The target is a CheW-like domain-containing protein from Streptococcus.

Target sequence: MALNIVVDIPATIGSIFKFKEFRNKKKFNSDEIVGTSIVVFDSLGNEHIVVIDKLAEKLSVLNTLKVFDDVEFQDLQGKVYGTSREDSTSVQLRLALTADNIRKVD

Starting binder: NEVDFSSSNPLLKKALIALMKMKDGFESGKPEEIVKELAKENVTVTIRPEEKGYRLDIFAIENGKEVPLAARLEAEN

In silico complex, binder last:
């Protein structure tokens, strides 16, 4: 029987994060910008990258964020991926995080 | 992005590996054997039956620190 994995993100890494920075997300092997990568810390201090498929100029809250501001994401989801590095002999697992939006927590 | 597998916490990597082993264990009909093996590697797994599958609470433990990974295993389609 084949089974799907559904990660419970709040129970795994929490729901409120500390903002670090944002970066433009480029399309693979391209200079075309297709979204925004948000770098945050969880409550244990571990770093995570949350991808939002909107350009940074569409995420106006980013202009007001300071490092370590509390943020939360709309529809934060996580998927487990097995990836091979270009010169790797092993599959490496990662938790790929996506969201629809970001807001500052007051 | 393709080189983005950079867990700053090796315990999360350990928990993700455990999750995939548990998935394989359920698909082969021997999940409790995998739980016992993981316990030897300082990974605690709790299984709770649910209506559509199983809830897994995984804790990778090292030197008194734990990293949680909570997930559900559900039947495909």
């Amino acid at each position: 029987m084949a089974l799907n994995i559904v990660v419970d993100i709040p129970a795994t890494i929490g729901s409120i994060f500390k903002f670090k920075e944002f970066r433009n997300k480029k399309k693979f092997n391209s200079d075309e910008i297709v979204g925004t990568s948000i770098v945050v810390f969880d409550s244990l201090g571990n770093e995570h990258i949350v991808v939002i498929d909107k350009l940074a100029e569409k995420l106006s809250v980013l202009n007001t964020l300071k490092v370590f501001d509390d943020v939360e994401f709309q529809d934060l989801q996580g998927k487990v991926y097995g990836t091979s590095r270009e010169d790797s002999t092993s599959v490496q697992l990662r938790l790929a995080l996506t969201a629809d939006n970001i807001r500052k927590v007051d | 992005n393709e080189v983005d597998f950079s867990s700053s916490n090796p315990l999360l990597k350990k928990a993700l590996i455990a999750l995939m082993k548990m998935k394989d264990g359920f698909e082969s009909g021997k999940p409790e054997e995998i739980v016992k093996e993981l316990a030897k590697e300082n990974v605690t797994v709790t299984i709770r039956p649910e209506e559509k599958g199983y809830r897994l609470d995984i804790f990778a433990i090292e030197n008194g620190k734990e990293v949680p990974l909570a997930a559900r295993l559900e039947a495909e389609n």

All structures and binding outcomes here are computed, and none is measured.

Problem: In the binder's opening loop, Asn1 has no steady contact and Asp4 grazes target Ile49. In its third strand, Glu74 pairs backbones with target Asn4. After N1K/D4S/E74P, is binding predicted to be more or less avid?

Solution: Far less avid, the model suggests, with no reliable pose. Proline lacks a backbone NH and may break the strand pairing, though this trial cannot separate the changes.

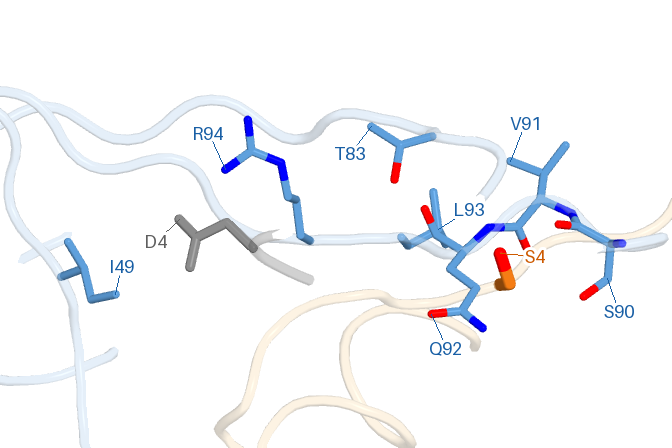
D4S near target Ile49 and Arg94, laid onto the earlier pose, with the old side chain gray, the new one orange and target residues blue. The close-ups each come from a single predicted structure, whose polar contacts are dashed; the text follows the consensus of the predictions, so the two can differ.

Problem: Binder Lys13, in the helix, has no steady contact. With K13Q, would modelled binding get stronger?

Solution: No, it would stay about the same, so the starting design remains the current lead. Gln13 rests against target Gln92 and Leu93 and hydrogen-bonds to the latter's backbone, without evident benefit.

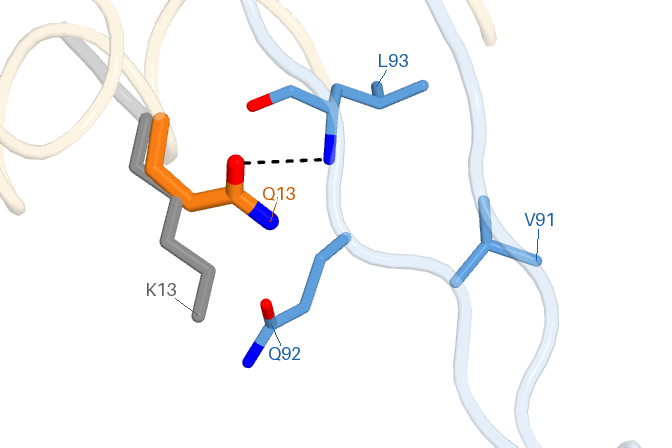
K13Q beside target Gln92 and Leu93.

Problem: In the binder's third strand, Lys65 and Val67 lack steady contacts, while Ala75 skims target Met1 through Asn4. Determine whether predicted binding rises after K65R/V67A/A75K.

Solution: No, it stays flat in the model, and the changes are dropped. Arg65 only brushes target Asn46, and Lys75 target Ala2 and Leu3, probably too lightly to matter.

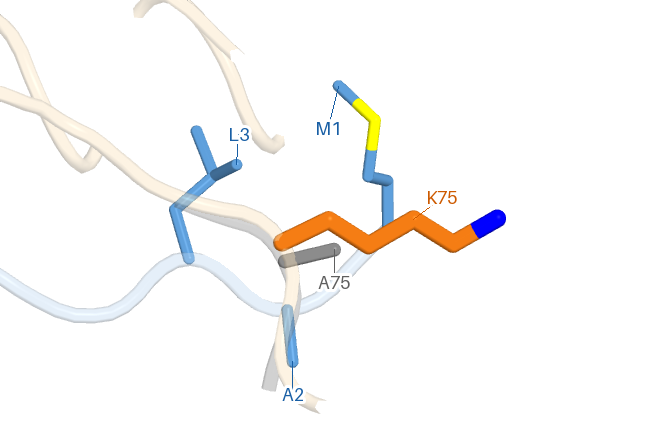
A75K beside target Met1, Ala2 and Leu3.

Problem: Binder Leu12, in the helix, has no steady contact. Glu76, in the final loop, pairs backbones with target Ala2 and lies against it and Asn4. Is L12Q/E76K expected to bind more strongly than the current lead?

Solution: Yes, it is predicted to be stronger and becomes the current lead. Lys76 keeps the old contacts, and Gln12 grazes target His48 and Leu95, which does little to explain the gain.

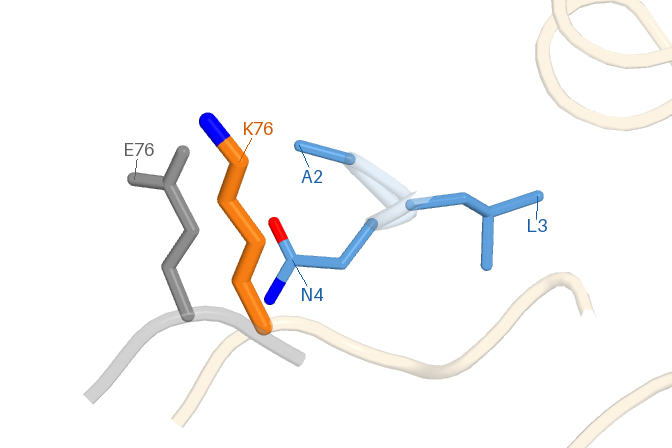
E76K beside target Ala2 and Asn4.

Problem: The binder's helix sets Leu19 against target Ile5 and Phe26 against target Leu3, while Lys76 pairs with target Ala2. After L19T/F26N/K76H, is modelled binding more or less avid?

Solution: Much less avid, by prediction, and no dependable pose emerges. Smaller, polar side chains at 19 and 26 probably cover these hydrophobic target residues poorly, though His76 may contribute.

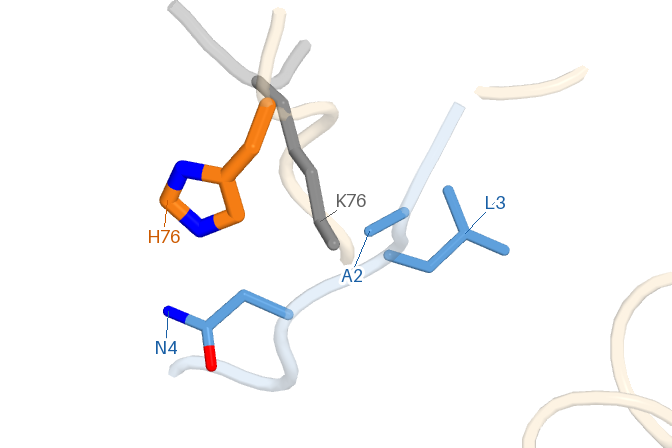
K76H near target Ala2 and Asn4.

Problem: In the current lead, binder Lys13 leans on target Gln92. If this design carried K13Q, would predicted binding strengthen?

Solution: Yes, the model favors it, and it becomes the current lead. Gln13 adds packing and a hydrogen bond to target Leu93, its amide suiting the exposed backbone. Similar contacts brought no gain earlier, so the benefit may depend on the surrounding sequence.

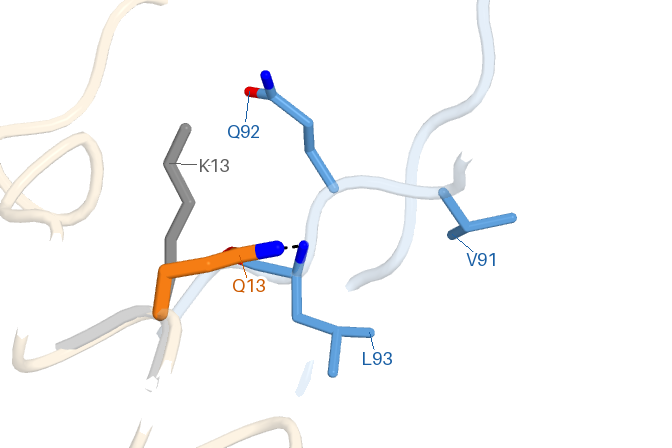
K13Q with target Gln92 and Leu93.

Problem: The binder's helical Glu27 touches target Leu3 and hydrogen-bonds to its backbone, while Pro68, in the third strand, rests on target Leu44. Determine whether computed binding rises after E27L/P68Q.

Solution: No, the prediction stays level, and neither change is kept. Leu27 retains only the packing, but binder Lys23 now bonds to that backbone and Gln68 to the backbone of target Ala11, perhaps compensating.

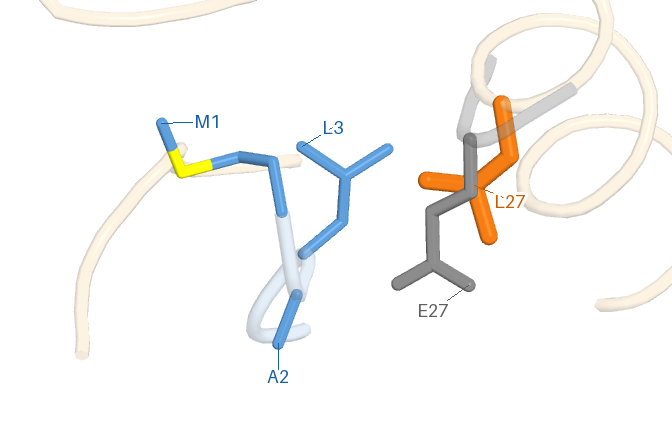
E27L beside target Leu3.

Problem: In the binder's helix, Gln12 skims target His48 and Leu95, and Lys23 lies across target Leu3 and Ile5. Third-strand Ala71 grazes target Val6 through Asp8. Is Q12E/K23E/A71P a stronger predicted binder than the current lead?

Solution: No, it is predicted to be far weaker, with no trustworthy pose. Proline may distort the pairing strand, and glutamate offers less hydrocarbon than lysine for covering target Ile5.

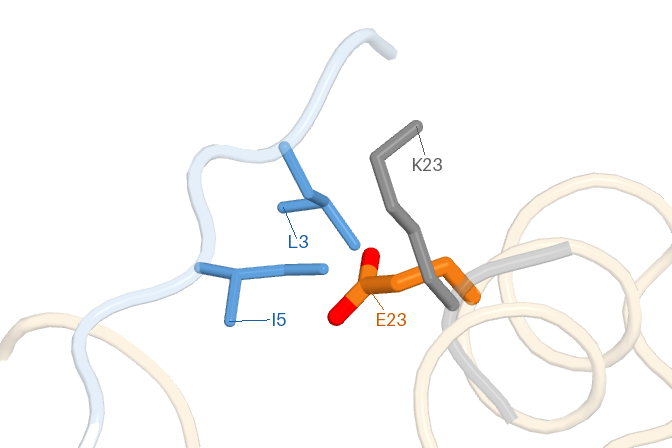
K23E near target Leu3 and Ile5, laid onto the earlier pose.

Problem: Binder Ser8, in the opening loop, just reaches target Arg94. After S8N, is modelled binding more or less avid?

Solution: Apparently neither; the prediction is unchanged and Ser8 stays. Asn8 merely brushes target Gln92 and Arg94, suggesting a peripheral position.

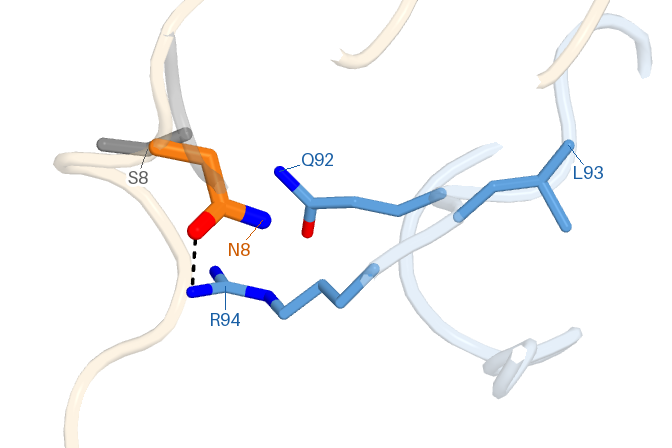
S8N near target Gln92 and Arg94.

Problem: Binder Leu19 sits on target Ile5, and binder Glu74 pairs backbones with target Asn4. With L19F/E74S, would computed binding get stronger?

Solution: No, it is predicted to weaken sharply. Ser74 keeps the pairing and Phe19 reaches target Val80 as well as Ile5. However, binder Met20 leaves target Ile5, and binder Glu27 loses its bond to target Leu3. The bulky ring may displace the helix, although neither change is tested alone.

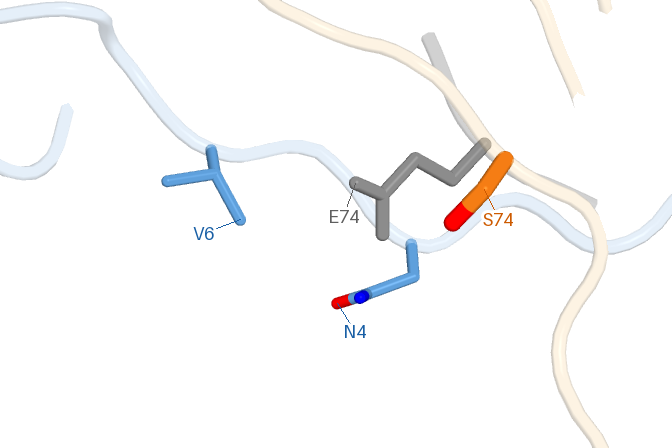
E74S beside target Asn4 and Val6.

Problem: Arg55, in the binder's second strand, forms a salt bridge with target Asp8. Determine whether predicted binding rises after R55E.

Solution: No, it falls steeply in the model. Glu55 makes no steady contact, probably because an attraction to target Asp8 has become a repulsion.

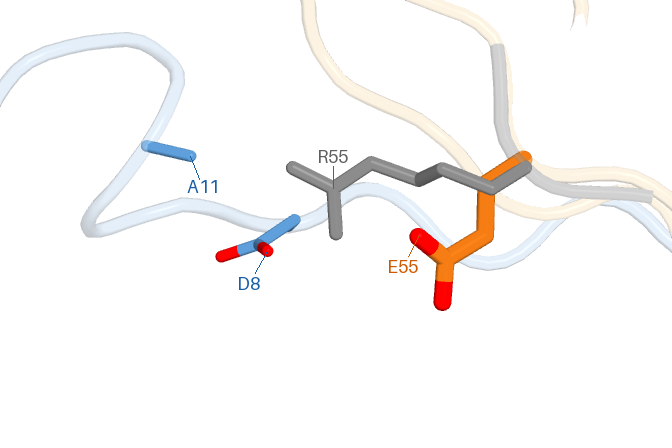
R55E near target Asp8 and Ala11.

Problem: Binder Glu27 lies against target Leu3 and bonds to its backbone. Is E27Q expected to bind more strongly than the current lead?

Solution: No, it is predicted to be equivalent and is not adopted. Gln27 preserves both interactions, so the negative charge seems dispensable.

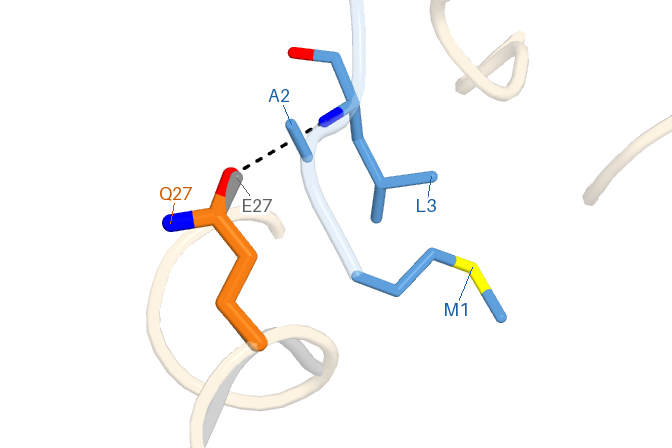
E27Q beside target Leu3.

Problem: Binder Asn1 has no steady contact, Glu27 holds target Leu3, and Arg55 bridges to target Asp8. After N1S/E27T/R55A, is modelled binding more or less avid?

Solution: Less avid, the prediction suggests. Ser1 and Ala55 lack steady contacts, and Thr27 only grazes target Met1. The missing salt bridge is a likely cause, though shortening residue 27 may also matter.

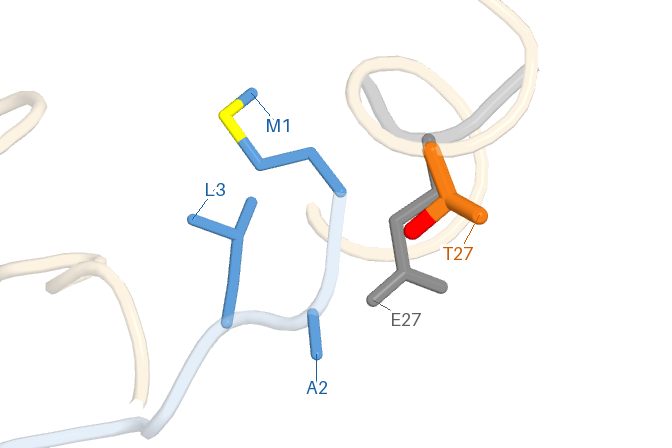
E27T near target Met1 and Leu3.

Problem: Binder Lys23 covers target Leu3 and Ile5, Glu27 meets target Leu3, and Arg55 pairs with target Asp8. With K23E/E27V/R55M, would predicted binding strengthen?

Solution: No, it would weaken greatly, and the model finds no convincing pose. Methionine cannot form the salt bridge, and losing two positive side chains near the acidic target Asp8 and the adjoining strand may compound the damage.

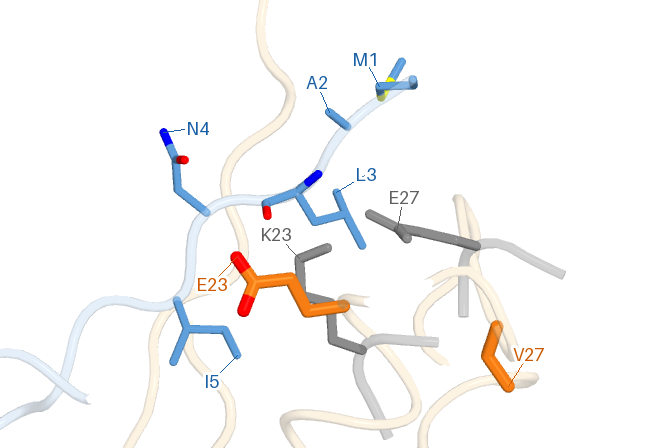
K23E and E27V near target Leu3 and Ile5.

Problem: Leu69, in the binder's third strand, lightly touches target Val7 and Thr12. Determine whether computed binding rises after L69H.

Solution: No, the prediction drops sharply. His69 presses on target Thr12, while binder Pro68 loses target Leu44, and binder Ser6 and Gln13 also lose contacts. A rigid, polar ring may fit poorly here and shift the binder.

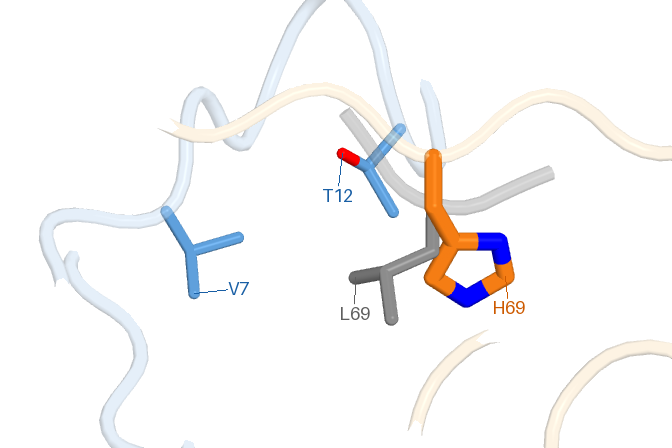
L69H beside target Val7 and Thr12.

Problem: Binder Val3, in the opening loop, and Lys65 have no steady contacts, while Ala75 rests on target Met1. Is V3Y/K65R/A75K a stronger predicted binder than the current lead?

Solution: Yes, it is stronger in the model and becomes the current lead. Tyr3 lies against target Lys79, Tyr81, Ala96 and Thr98 and hydrogen-bonds to Lys79. Arg65 and Lys75 add no contacts. The ring's reach across the target's sheet plausibly helps, though V3Y is not tested alone.

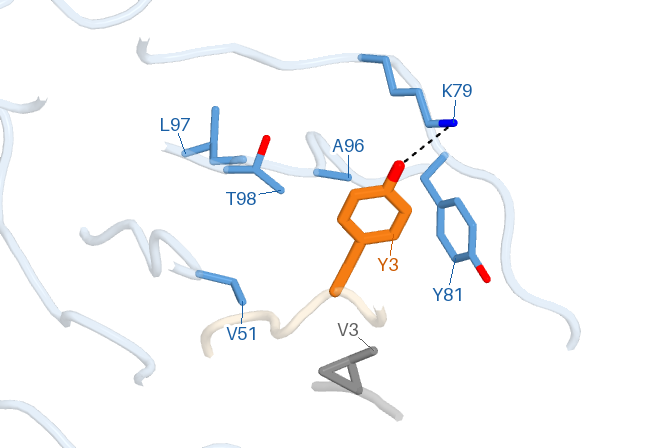
V3Y among target Lys79, Tyr81, Ala96 and Thr98, with the old binder laid onto the new pose.

Problem: Binder Glu2, in the opening loop, touches target Phe28, and third-strand Arg72 pairs backbones with target Val6. After E2P/R72I, is modelled binding more or less avid?

Solution: Apparently neither; the prediction holds steady and the current lead stands. Ile72 keeps the pairing, which needs only its backbone. Pro2 skims target Lys25, Val51 and Thr98, and binder Tyr3 loses target Lys79 without apparent cost.

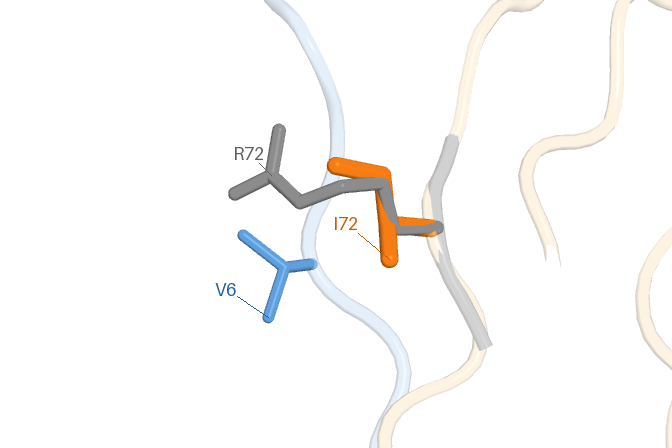
R72I beside target Val6.

Problem: Binder Glu2 touches target Phe28, Tyr3 covers the patch around target Tyr81, and helical Leu16 nestles against target Val80, Leu93 and Arg94. With E2D/Y3H/L16E, would computed binding get stronger?

Solution: No, it is predicted to weaken. Asp2 keeps its contact, but His3 has no steady partner and binder Asp4 loses its salt bridge to target Arg23. Glu16 gains a salt bridge to target Arg94 and a bond to the backbone of target Leu95, which apparently cannot offset the lost packing.

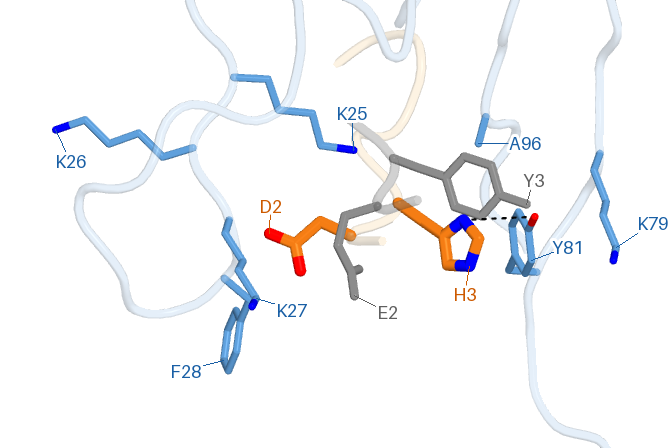
Y3H and E2D near target Phe28, Lys79 and Tyr81.

Problem: Binder Gln13 bonds to the backbone of target Leu93. Ala70 pairs with target Asp8 and contacts target Ala11 and Thr12, while Ala71 grazes target Val6 through Asp8. Determine whether predicted binding rises after Q13F/A70K/A71G.

Solution: No, it falls heavily in the model. Lys70 keeps the old contacts, but Phe13 loses the hydrogen bond, and binder Tyr3 loses target Lys79 and Ala96. Flexible Gly71 may also loosen the strand, so the cause is uncertain.

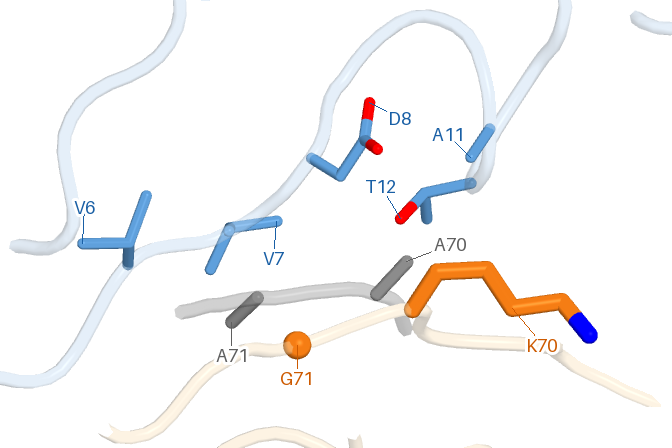
A70K and A71G beside target Val6, Asp8, Ala11 and Thr12.

The best design carries V3Y/L12Q/K13Q/K65R/A75K/E76K and is predicted, with a confident interface, to bind far better than the start.

Final binder: NEYDFSSSNPLQQKALIALMKMKDGFESGKPEEIVKELAKENVTVTIRPEEKGYRLDIFAIENGREVPLAARLEKKN

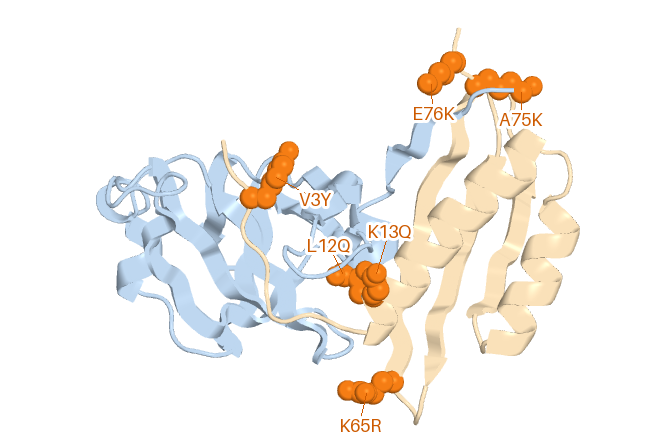
The final complex, with the target pale blue, the binder pale orange and the changed side chains as orange spheres.

The predictions favor a binder whose positions 70, 72, 74 and 76 pair backbones with target Asp8, Val6, Asn4 and Ala2, with Arg55 supplying a positive partner for Asp8. They favor a helix that covers target Leu3 and Ile5 with Leu19, Met20, Lys23 and Phe26, sets Leu16 against target Val80 and Leu93, and offers the Gln13 amide to that leucine's backbone. Tyrosine at binder position 3 appears to suit the patch around target Tyr81, while positions 8, 27 and 72 tolerate some substitutions.

The predictions disfavor glutamate at binder position 55 and histidine at 69. With less certainty, since these changes come in groups, they also disfavor proline at 71 or 74, glycine at 71, glutamate at 16 or 23, phenylalanine at 13 or 19, and small polar residues on the helix's hydrophobic face.